The target is holo-[acyl-carrier-protein] synthase from Tenericutes bacterium ADurb.BinA155.

Target sequence: MAIGCDIVKMSRIKTDPDFVALILSEKEQAIYATRHNKIEFLAGHFAAKEAFLKALGTGLAGAPLKTIEILYQETGAPYIVYNKQQYAVSISHDGEYAMAVVTL

Starting nanobody sequence: QVQLVESGGGLVQTGDSLRLSCAASGRTSSIYAMGWFRQAPGKERELVAAIKFITERLYYADFAKGRFTISRDNAKNMLYLRMSSLKPEDTAVYYCAAKLYGITPEDIEGNLYWGQGTQVTVSS

Structure prediction before any mutation:
């Protein structure tokens, strides 16, 4: 079992549409459009994707971020979809930061 | 696509310092991370140092810690590697590399864009 975690300062996240399209899949963008706190959503997803890459241990050769999807169950709980497999993730926010923990 | 051009290599003596530069052009707004690799004759290319653009996280190989500093200038699209206390073992071709966010259909070695390399030679 591999564990990855990452913490992201929200002030580093941009919301311009071209950047969003680089890091979010189409499914993620659809969810994003429904959310009021755009920066919090983006920071959480960015942290989750980075945590996933850390768990994989691929270094600079990691997968494009938009191919690592963070989606939500009906309960509101997040999960990761990558290469048609699902993985556990937990996302938290506090003030200026978003954090995620991923297990493979 | 991104073009990377290294400069600053050369012949120096043991103990000297040297600064490598890498100019990035093209789709630089799509860059996720950049780094420096080196390859000595008969050895495999190895990561020296890297920086992720959004988080500004740094990585250094063990041999580089305490001697090398990676940095960048966002306004000029420049990546730097300051090397101090150089040893003959640091002799290698140094390559600048960039990883983009986008999905590329063609495989490139490690999904990275590469510069042409700059030779660093450290004499004893």
């Amino acid at each position: 079992m591999a564990i990855g975690c990452d913490i992201v300062k929200m002030s580093r996240i941009k919301t311009d549409p071209d950047f969003v399209a680089l890091i979010l899949s189409e499914k993620e963008q659809a969810i994003y459009a429904t959310r009021h706190n755009k920066i919090e959503f983006l920071a959480g997803h960015f942290a989750a994707k980075e945590a996933f890459l850390k768990a994989l241990g691929t270094g600079l050769a990691g997968a494009p971020l938009k191919t690592i999807e963070i989606l939500y169950q009906e309960t509101g709980a997040p999960y990761i979809v990558y290469n048609k497999q699902q993985y556990a993730v937990s996302i938290s926010h506090d003030g200026e930061y978003a954090m995620a923990v991923v297990t493979l | 696509q991104v073009q990377l051009v290294e400069s600053g290599g050369g012949l120096v003596q043991t103990g000297d310092s040297l600064r490598l530069s890498c100019a990035a052009s093209g789709r630089t707004s799509s860059i996720y991370a950049m780094g420096w690799f080196r390859q000595a004759p008969g050895k495999e290319r190895e990561l020296v140092a890297a920086i992720k653009f959004i988080t500004e996280r740094l990585y250094y190989a063990d041999f580089a810690k305490g001697r090398f500093t990676i940095s960048r200038d966002n306004a000029k699209n420049m990546l730097y590697l300051r090397m101090s206390s150089l040893k003959p073992e640091d002799t290698a071709v140094y390559y600048c590399a960039a990883k983009l966010y986008g999905i590329t259909p063609e495989d490139i070695e490690g999904n990275l864009y590469w510069g042409q390399g700059t030779q660093v030679t450290v004499s004893s």

Every structure and binding outcome here comes from computation, not from experiment.

What happens when the starting nanobody takes R57I in CDR2 with Y101M and N111Y in CDR3?

The result is a large predicted loss, so the starting design remains the running best. The mutant cannot be placed reliably on the target. Beforehand, binder Arg57 forms a salt bridge with target Asp6, and binder Tyr101 lies against the target's Phe19, Leu22, Ile23 and Leu65. Disturbing either could be costly.

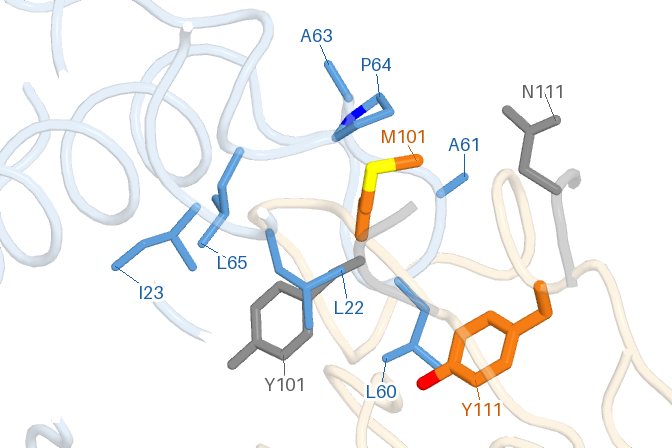
Y101M and N111Y are overlaid on the earlier pose, with old side chains gray, new ones orange, and target residues, including Leu22, Ile23 and Leu60, blue. Throughout, dashed lines are the polar contacts of just the one model drawn; the description keeps to bonds found in a majority of the models.

How does L112F, in CDR3, fare alone?

It brings a predicted gain and becomes the running best. Both side chains touch target Leu60, but the larger ring may cover it better. Binder Lys52 now reaches that leucine too, and binder Lys99 hydrogen-bonds to its backbone, while framework Phe37 loses touch with it.

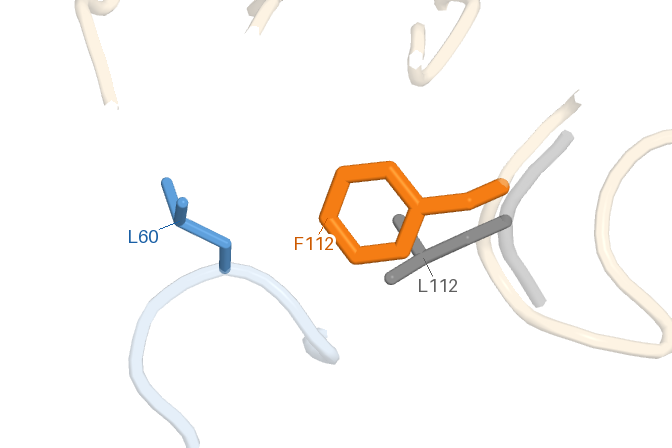
L112F is shown beside target Leu60.

What comes of combining Y32R in CDR1 with Y101V and F112Y in CDR3?

A large predicted loss follows, with no dependable pose. In the running best, Tyr32 hydrogen-bonds to target Glu50, while Tyr101 and Phe112 meet hydrophobic side chains. Valine offers much less surface than tyrosine, but any of the three substitutions could be responsible.

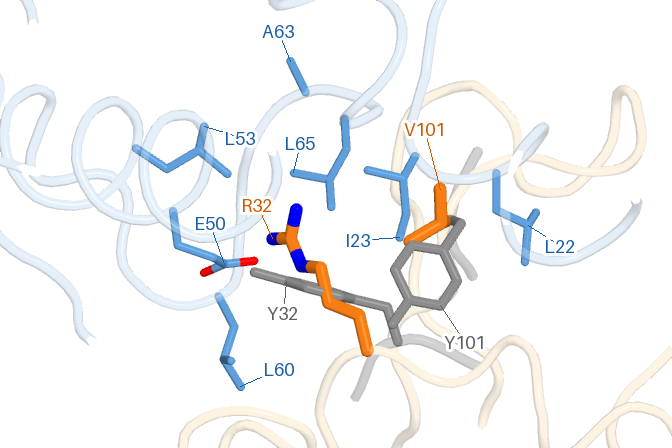
Y32R and Y101V appear with target residues including Leu22, Glu50 and Leu65.

What do G102D, E106S and N111S do to CDR3?

Together they give a predicted gain, and all three are carried forward. Binder Gly102 only grazes target Pro64 and Lys66, whereas the aspartate rests against target Leu22. Binder Ile54 also picks up target Phe19. Neither serine makes a lasting contact, which points toward the aspartate without isolating its effect.

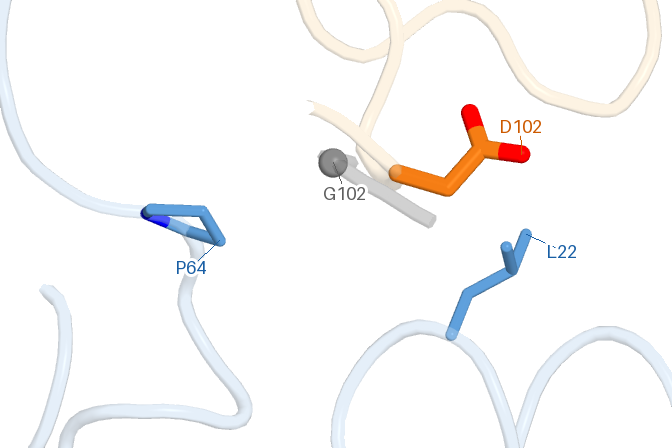
G102D is drawn with target Leu22 and Pro64.

Does I103V, also in CDR3, make a difference?

Predicted binding is essentially unchanged, and the running best keeps isoleucine. Either side chain merely brushes target Pro64, so the extra carbon probably contributes little.

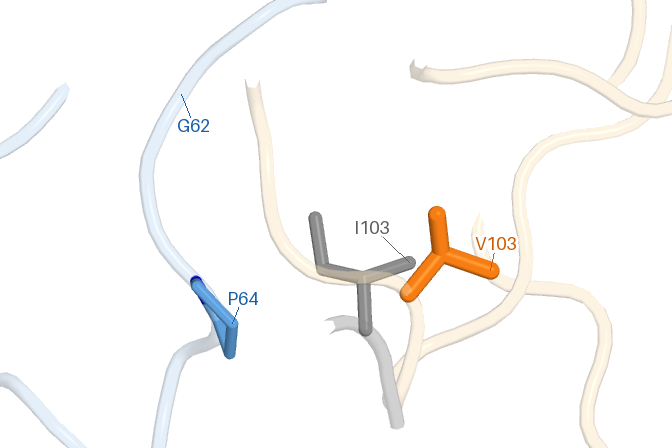
I103V is shown near target Gly62 and Pro64.

How does a mutant with A50Y in CDR2 and K99I and Y101I in CDR3 compare?

It shows a large predicted loss. Binder Tyr50 reaches target Leu60 more fully than alanine does, but binder Ile99 cannot make lysine's hydrogen bonds to the backbone of target Leu60 and Gly62. Binder Ile101 also gives up target Phe19 and Phe46. These missing interactions plausibly outweigh the added packing.

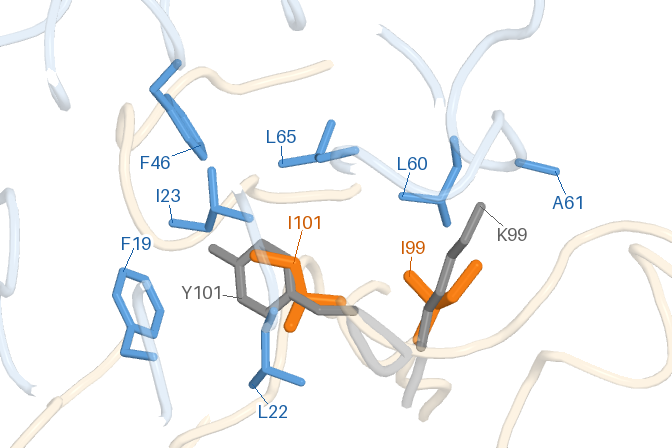
Y101I and K99I appear with target residues including Phe19, Phe46 and Leu60.

What about S29F in CDR1, with I103V and T104G in CDR3?

This mutant earns a predicted gain and takes over as the running best. Binder Ser29 has no stable partner, while phenylalanine lies against Asp18 and Leu22 on a target helix. Binder Val103 and Gly104 only skim a target loop. Since I103V alone is neutral, the new ring is the likeliest contributor, though T104G may help.

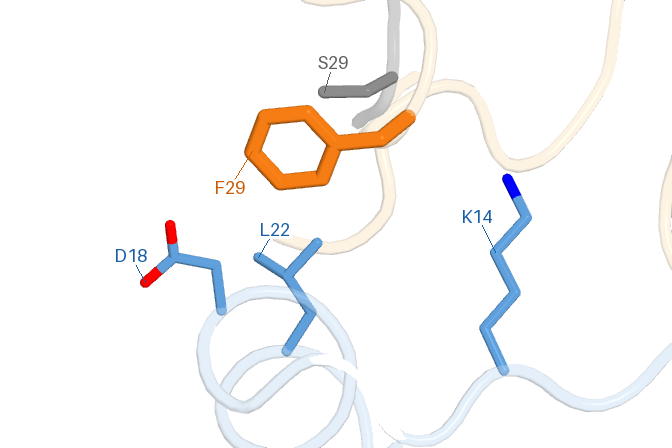
S29F is shown with target Lys14, Asp18 and Leu22.

What is the effect of Y101W by itself?

The predicted loss is large. In this CDR3 position, tryptophan touches the same target residues as tyrosine: Phe19, Leu22, Ile23, Phe46 and Leu65. Those contacts do not explain the result. The bulkier ring may fit less comfortably and shift the nanobody, whose Tyr59 loses contact with target Leu60.

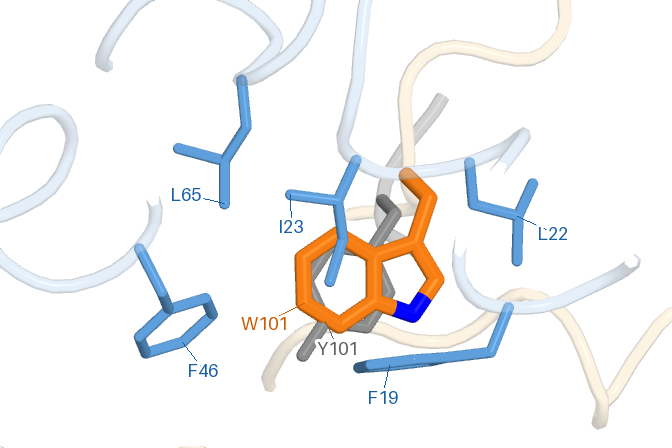
Y101W sits among target Phe19, Leu22, Ile23, Phe46 and Leu65.

Where do F29V and A33M in CDR1, plus V103I in CDR3, lead?

They lead to a large predicted loss. Valine gives up the ring's packing on target Asp18 and Leu22. Binder Met33 reaches target Leu60, but binder Lys52, Tyr59 and Lys99 stop packing there, suggesting that methionine crowds them out. V103I probably matters little, given the neutral reverse swap.

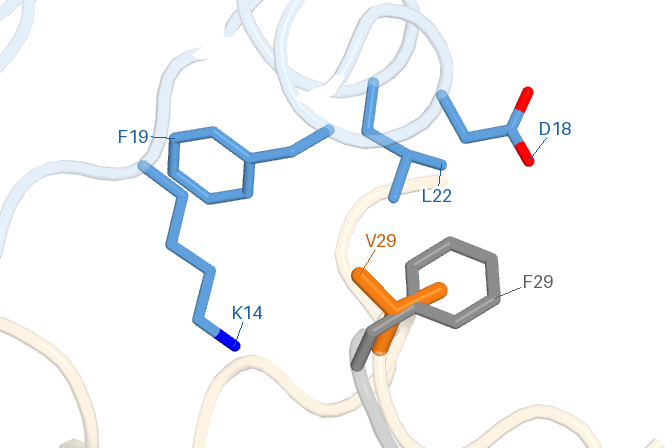
F29V is drawn with target Lys14, Asp18, Phe19 and Leu22.

What if each CDR changes, through Y32E, T55F and Y101F?

That combination produces a large predicted loss. Binder Glu32 replaces a hydrogen bond to target Glu50 with a nearby like charge, a likely source of repulsion. Binder Phe101 no longer reaches target Phe46. The binder's new Phe55 does meet target Val8 and Phe46, apparently without compensating.

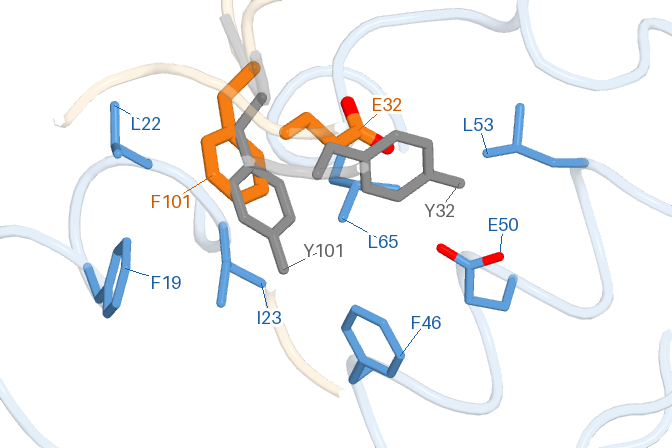
Y101F and Y32E appear with target residues including Phe19, Phe46 and Glu50.

How does CDR2 respond to K52Y and T55L?

The pair gives a predicted loss. Binder Tyr52 still touches target Leu60 but lacks lysine's salt bridge to target Glu50. Binder Leu55 adds contact with target Phe46 and a hydrogen bond from its backbone to target Arg12, so the missing charge pair seems the likelier cause.

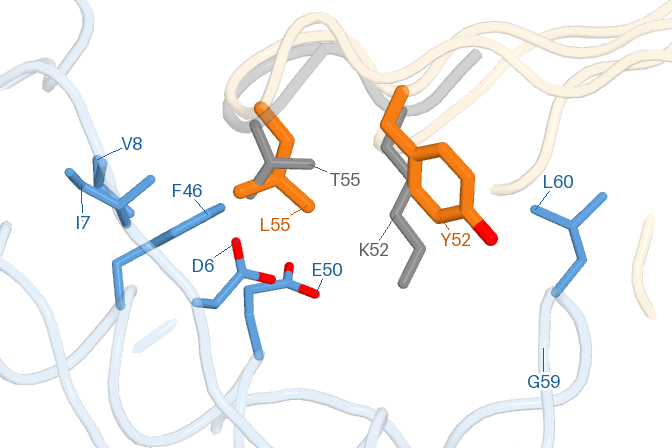
T55L and K52Y are shown with target residues including Phe46, Glu50 and Leu60.

And what of R57E and Y59F, in the same loop?

They yield a predicted gain, and both join the running best. The contacts offer no clear reason. R57E removes a positive charge near target Lys54, yet sacrifices the salt bridge to target Asp6 and puts a negative charge near target Glu50. Binder Phe59 keeps tyrosine's contact with target Leu60, and binder Tyr32 regains target Leu65.

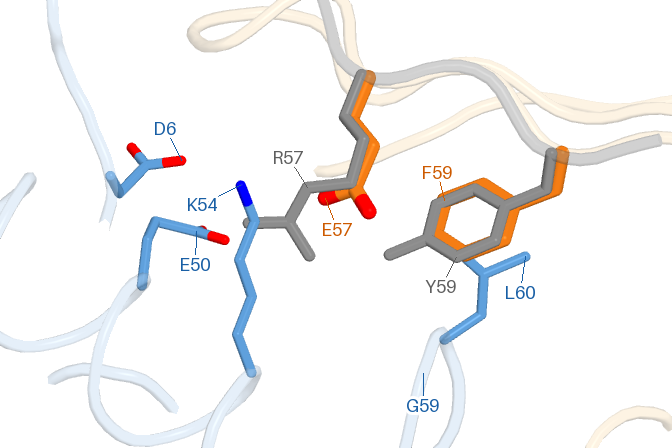
R57E and Y59F appear with target Asp6, Glu50, Lys54, Gly59 and Leu60.

What happens when F29V is paired with S111G in CDR3?

A predicted loss results. Binder Val29 scarcely reaches target Leu22 and loses target Asp18, while S111G removes only glancing contacts. A salt bridge appears between binder Glu57 and target Lys54, but seemingly cannot make up for the ring and for packing lost elsewhere.

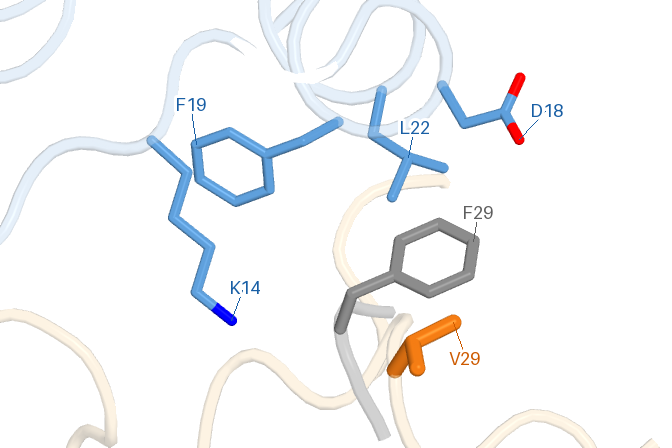
F29V is shown beside target Lys14, Asp18, Phe19 and Leu22.

How do F29Y and Y101V fare together?

They bring a large predicted loss. Binder Tyr29 preserves the packing on target Asp18 and Leu22. Binder Val101 gains a backbone hydrogen bond with target Leu65 but falls short of target Phe19 and Phe46, just as isoleucine does. That makes Y101V the stronger suspect.

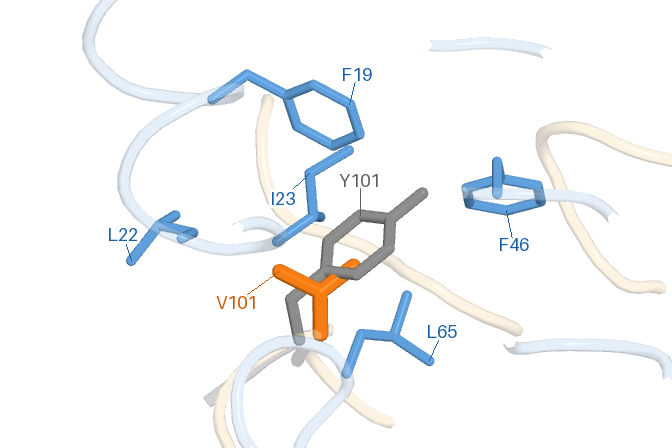
Y101V is drawn among target Phe19, Leu22, Ile23, Phe46 and Leu65.

What follows from Y32G in CDR1 and G104M in CDR3?

Here the predicted loss is large. Glycine has no side chain to replace tyrosine's hydrogen bond to target Glu50 or its packing against that residue and target Leu65, and it may loosen the loop. Binder Met104 settles against target Pro64, which appears to be too little in return.

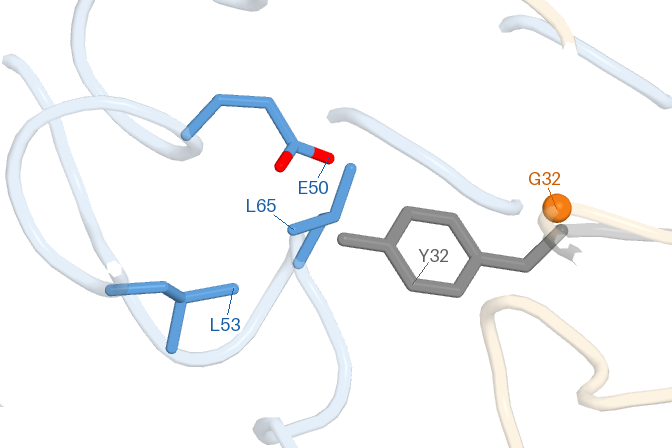
Y32G appears with target Glu50, Leu53 and Leu65.

What does E56D in CDR2 do alongside K99T and Y101W?

The mutant suffers a large predicted loss, and its placement is too uncertain to read contacts from. In the running best, Glu56 pairs with target Arg12 and Lys99 hydrogen-bonds to the target backbone, partners that shorter side chains might miss. Y101W is already costly alone, so the roles of the other two remain open.

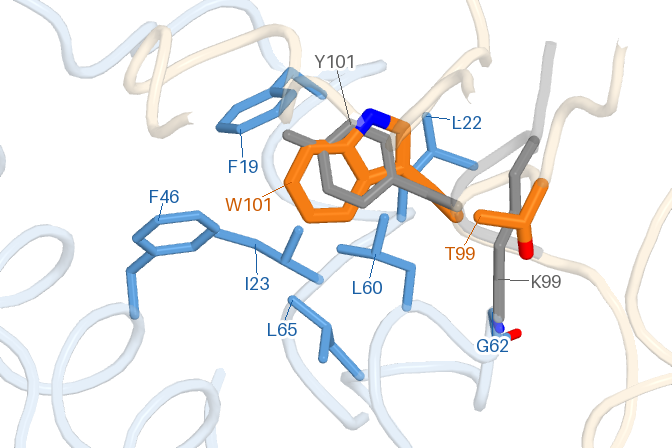
Y101W and K99T are shown with target residues including Phe19, Leu60 and Gly62.

How does the single CDR2 substitution I54E compare?

It causes a large predicted loss. Isoleucine lies against target Arg12 and Phe46, with its backbone hydrogen-bonded to the arginine. Glutamate keeps target Phe46 and forms a salt bridge with target Lys14, but loses both arginine contacts. Placing a charge in this partly hydrophobic spot probably costs more than the bridge returns.

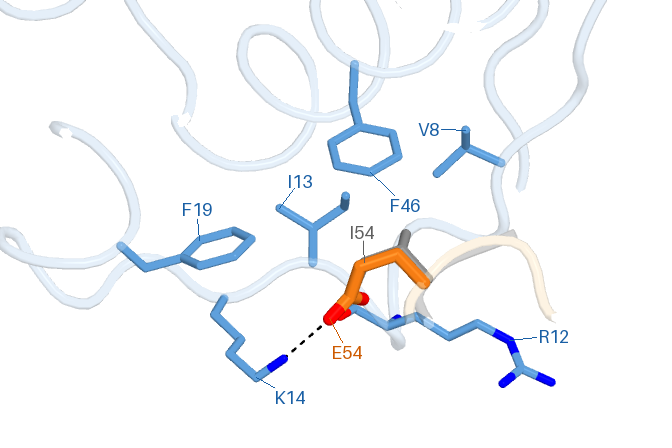
I54E is drawn with target residues including Arg12, Lys14 and Phe46.

What about Y32V in CDR1 with K99I and I108M in CDR3?

The outcome is a large predicted loss, and no trustworthy pose emerges. Y32V and K99I remove the groups that hydrogen-bond to target Glu50 and the target backbone, which may explain it. Binder Ile108 normally touches target Leu60 and Ala61, but methionine's own effect cannot be separated.

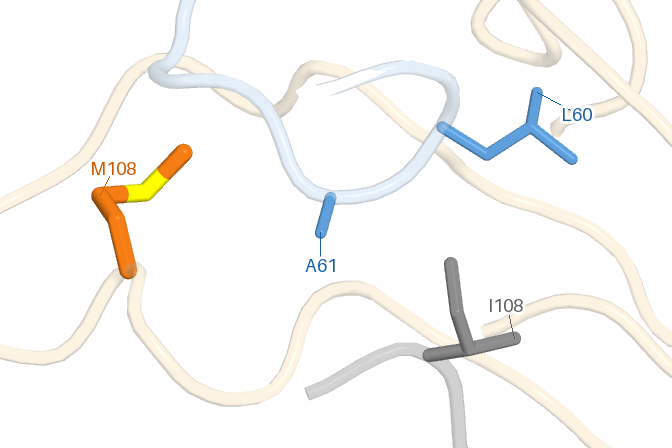
I108M is overlaid on the earlier pose beside target Leu60 and Ala61.

What do F29S in CDR1 and V103P in CDR3 produce?

They produce a predicted loss. Serine abandons target Asp18 and Leu22 and only grazes target Lys14. Proline makes firmer contact with target Pro64, and binder Glu57 and Asp102 form salt bridges with target Lys54 and Lys66, respectively. The missing ring may outweigh these additions, though proline could also strain the loop.

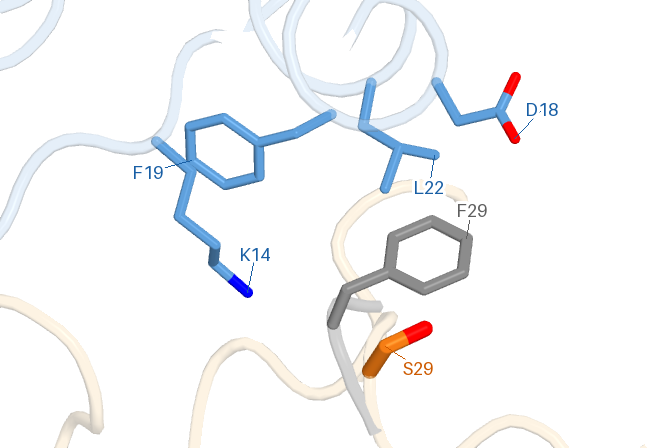
F29S is shown with target Lys14, Asp18, Phe19 and Leu22.

Which design comes out best overall?

It is the mutant carrying S29F, R57E, Y59F, G102D, I103V, T104G, E106S, N111S and L112F. It shows a large predicted gain over the start, and its interface is modelled with confidence.

Final sequence: QVQLVESGGGLVQTGDSLRLSCAASGRTFSIYAMGWFRQAPGKERELVAAIKFITEELFYADFAKGRFTISRDNAKNMLYLRMSSLKPEDTAVYYCAAKLYDVGPSDIEGSFYWGQGTQVTVSS

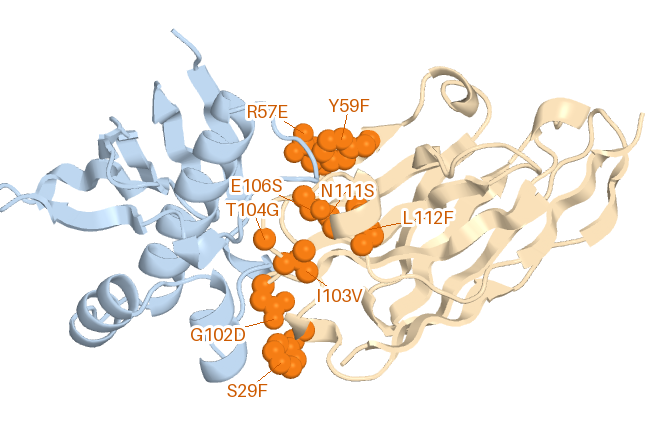
The whole final complex shows the target in pale blue and the binder in pale orange, with side chains that differ from the start as orange spheres.

What does this target want from a binder?

The predictions favor aromatic rings against the target's helical surface: binder Tyr101 among target Phe19, Leu22, Ile23, Phe46 and Leu65, and binder Phe29 against target Asp18 and Leu22. Every mutant that replaces the tyrosine shows a large predicted loss, although only tryptophan is tested alone.

Around target Leu60, they favor hydrophobic cover from binder Phe112, accompanied by Phe59 and Ile108, with binder Lys99 hydrogen-bonding to the target loop's backbone. At target Glu50, the preferred designs keep a hydrogen bond from binder Tyr32 and a salt bridge from binder Lys52. At target Arg12, they keep the binder's nonpolar Ile54 and acidic Glu56.

The predictions argue most directly against tryptophan at binder position 101 and glutamate at 54. Evidence from combined substitutions also discourages small side chains at binder positions 29 and 101, and the replacement of binder Tyr32, Lys52 or Lys99, even when new contacts appear elsewhere.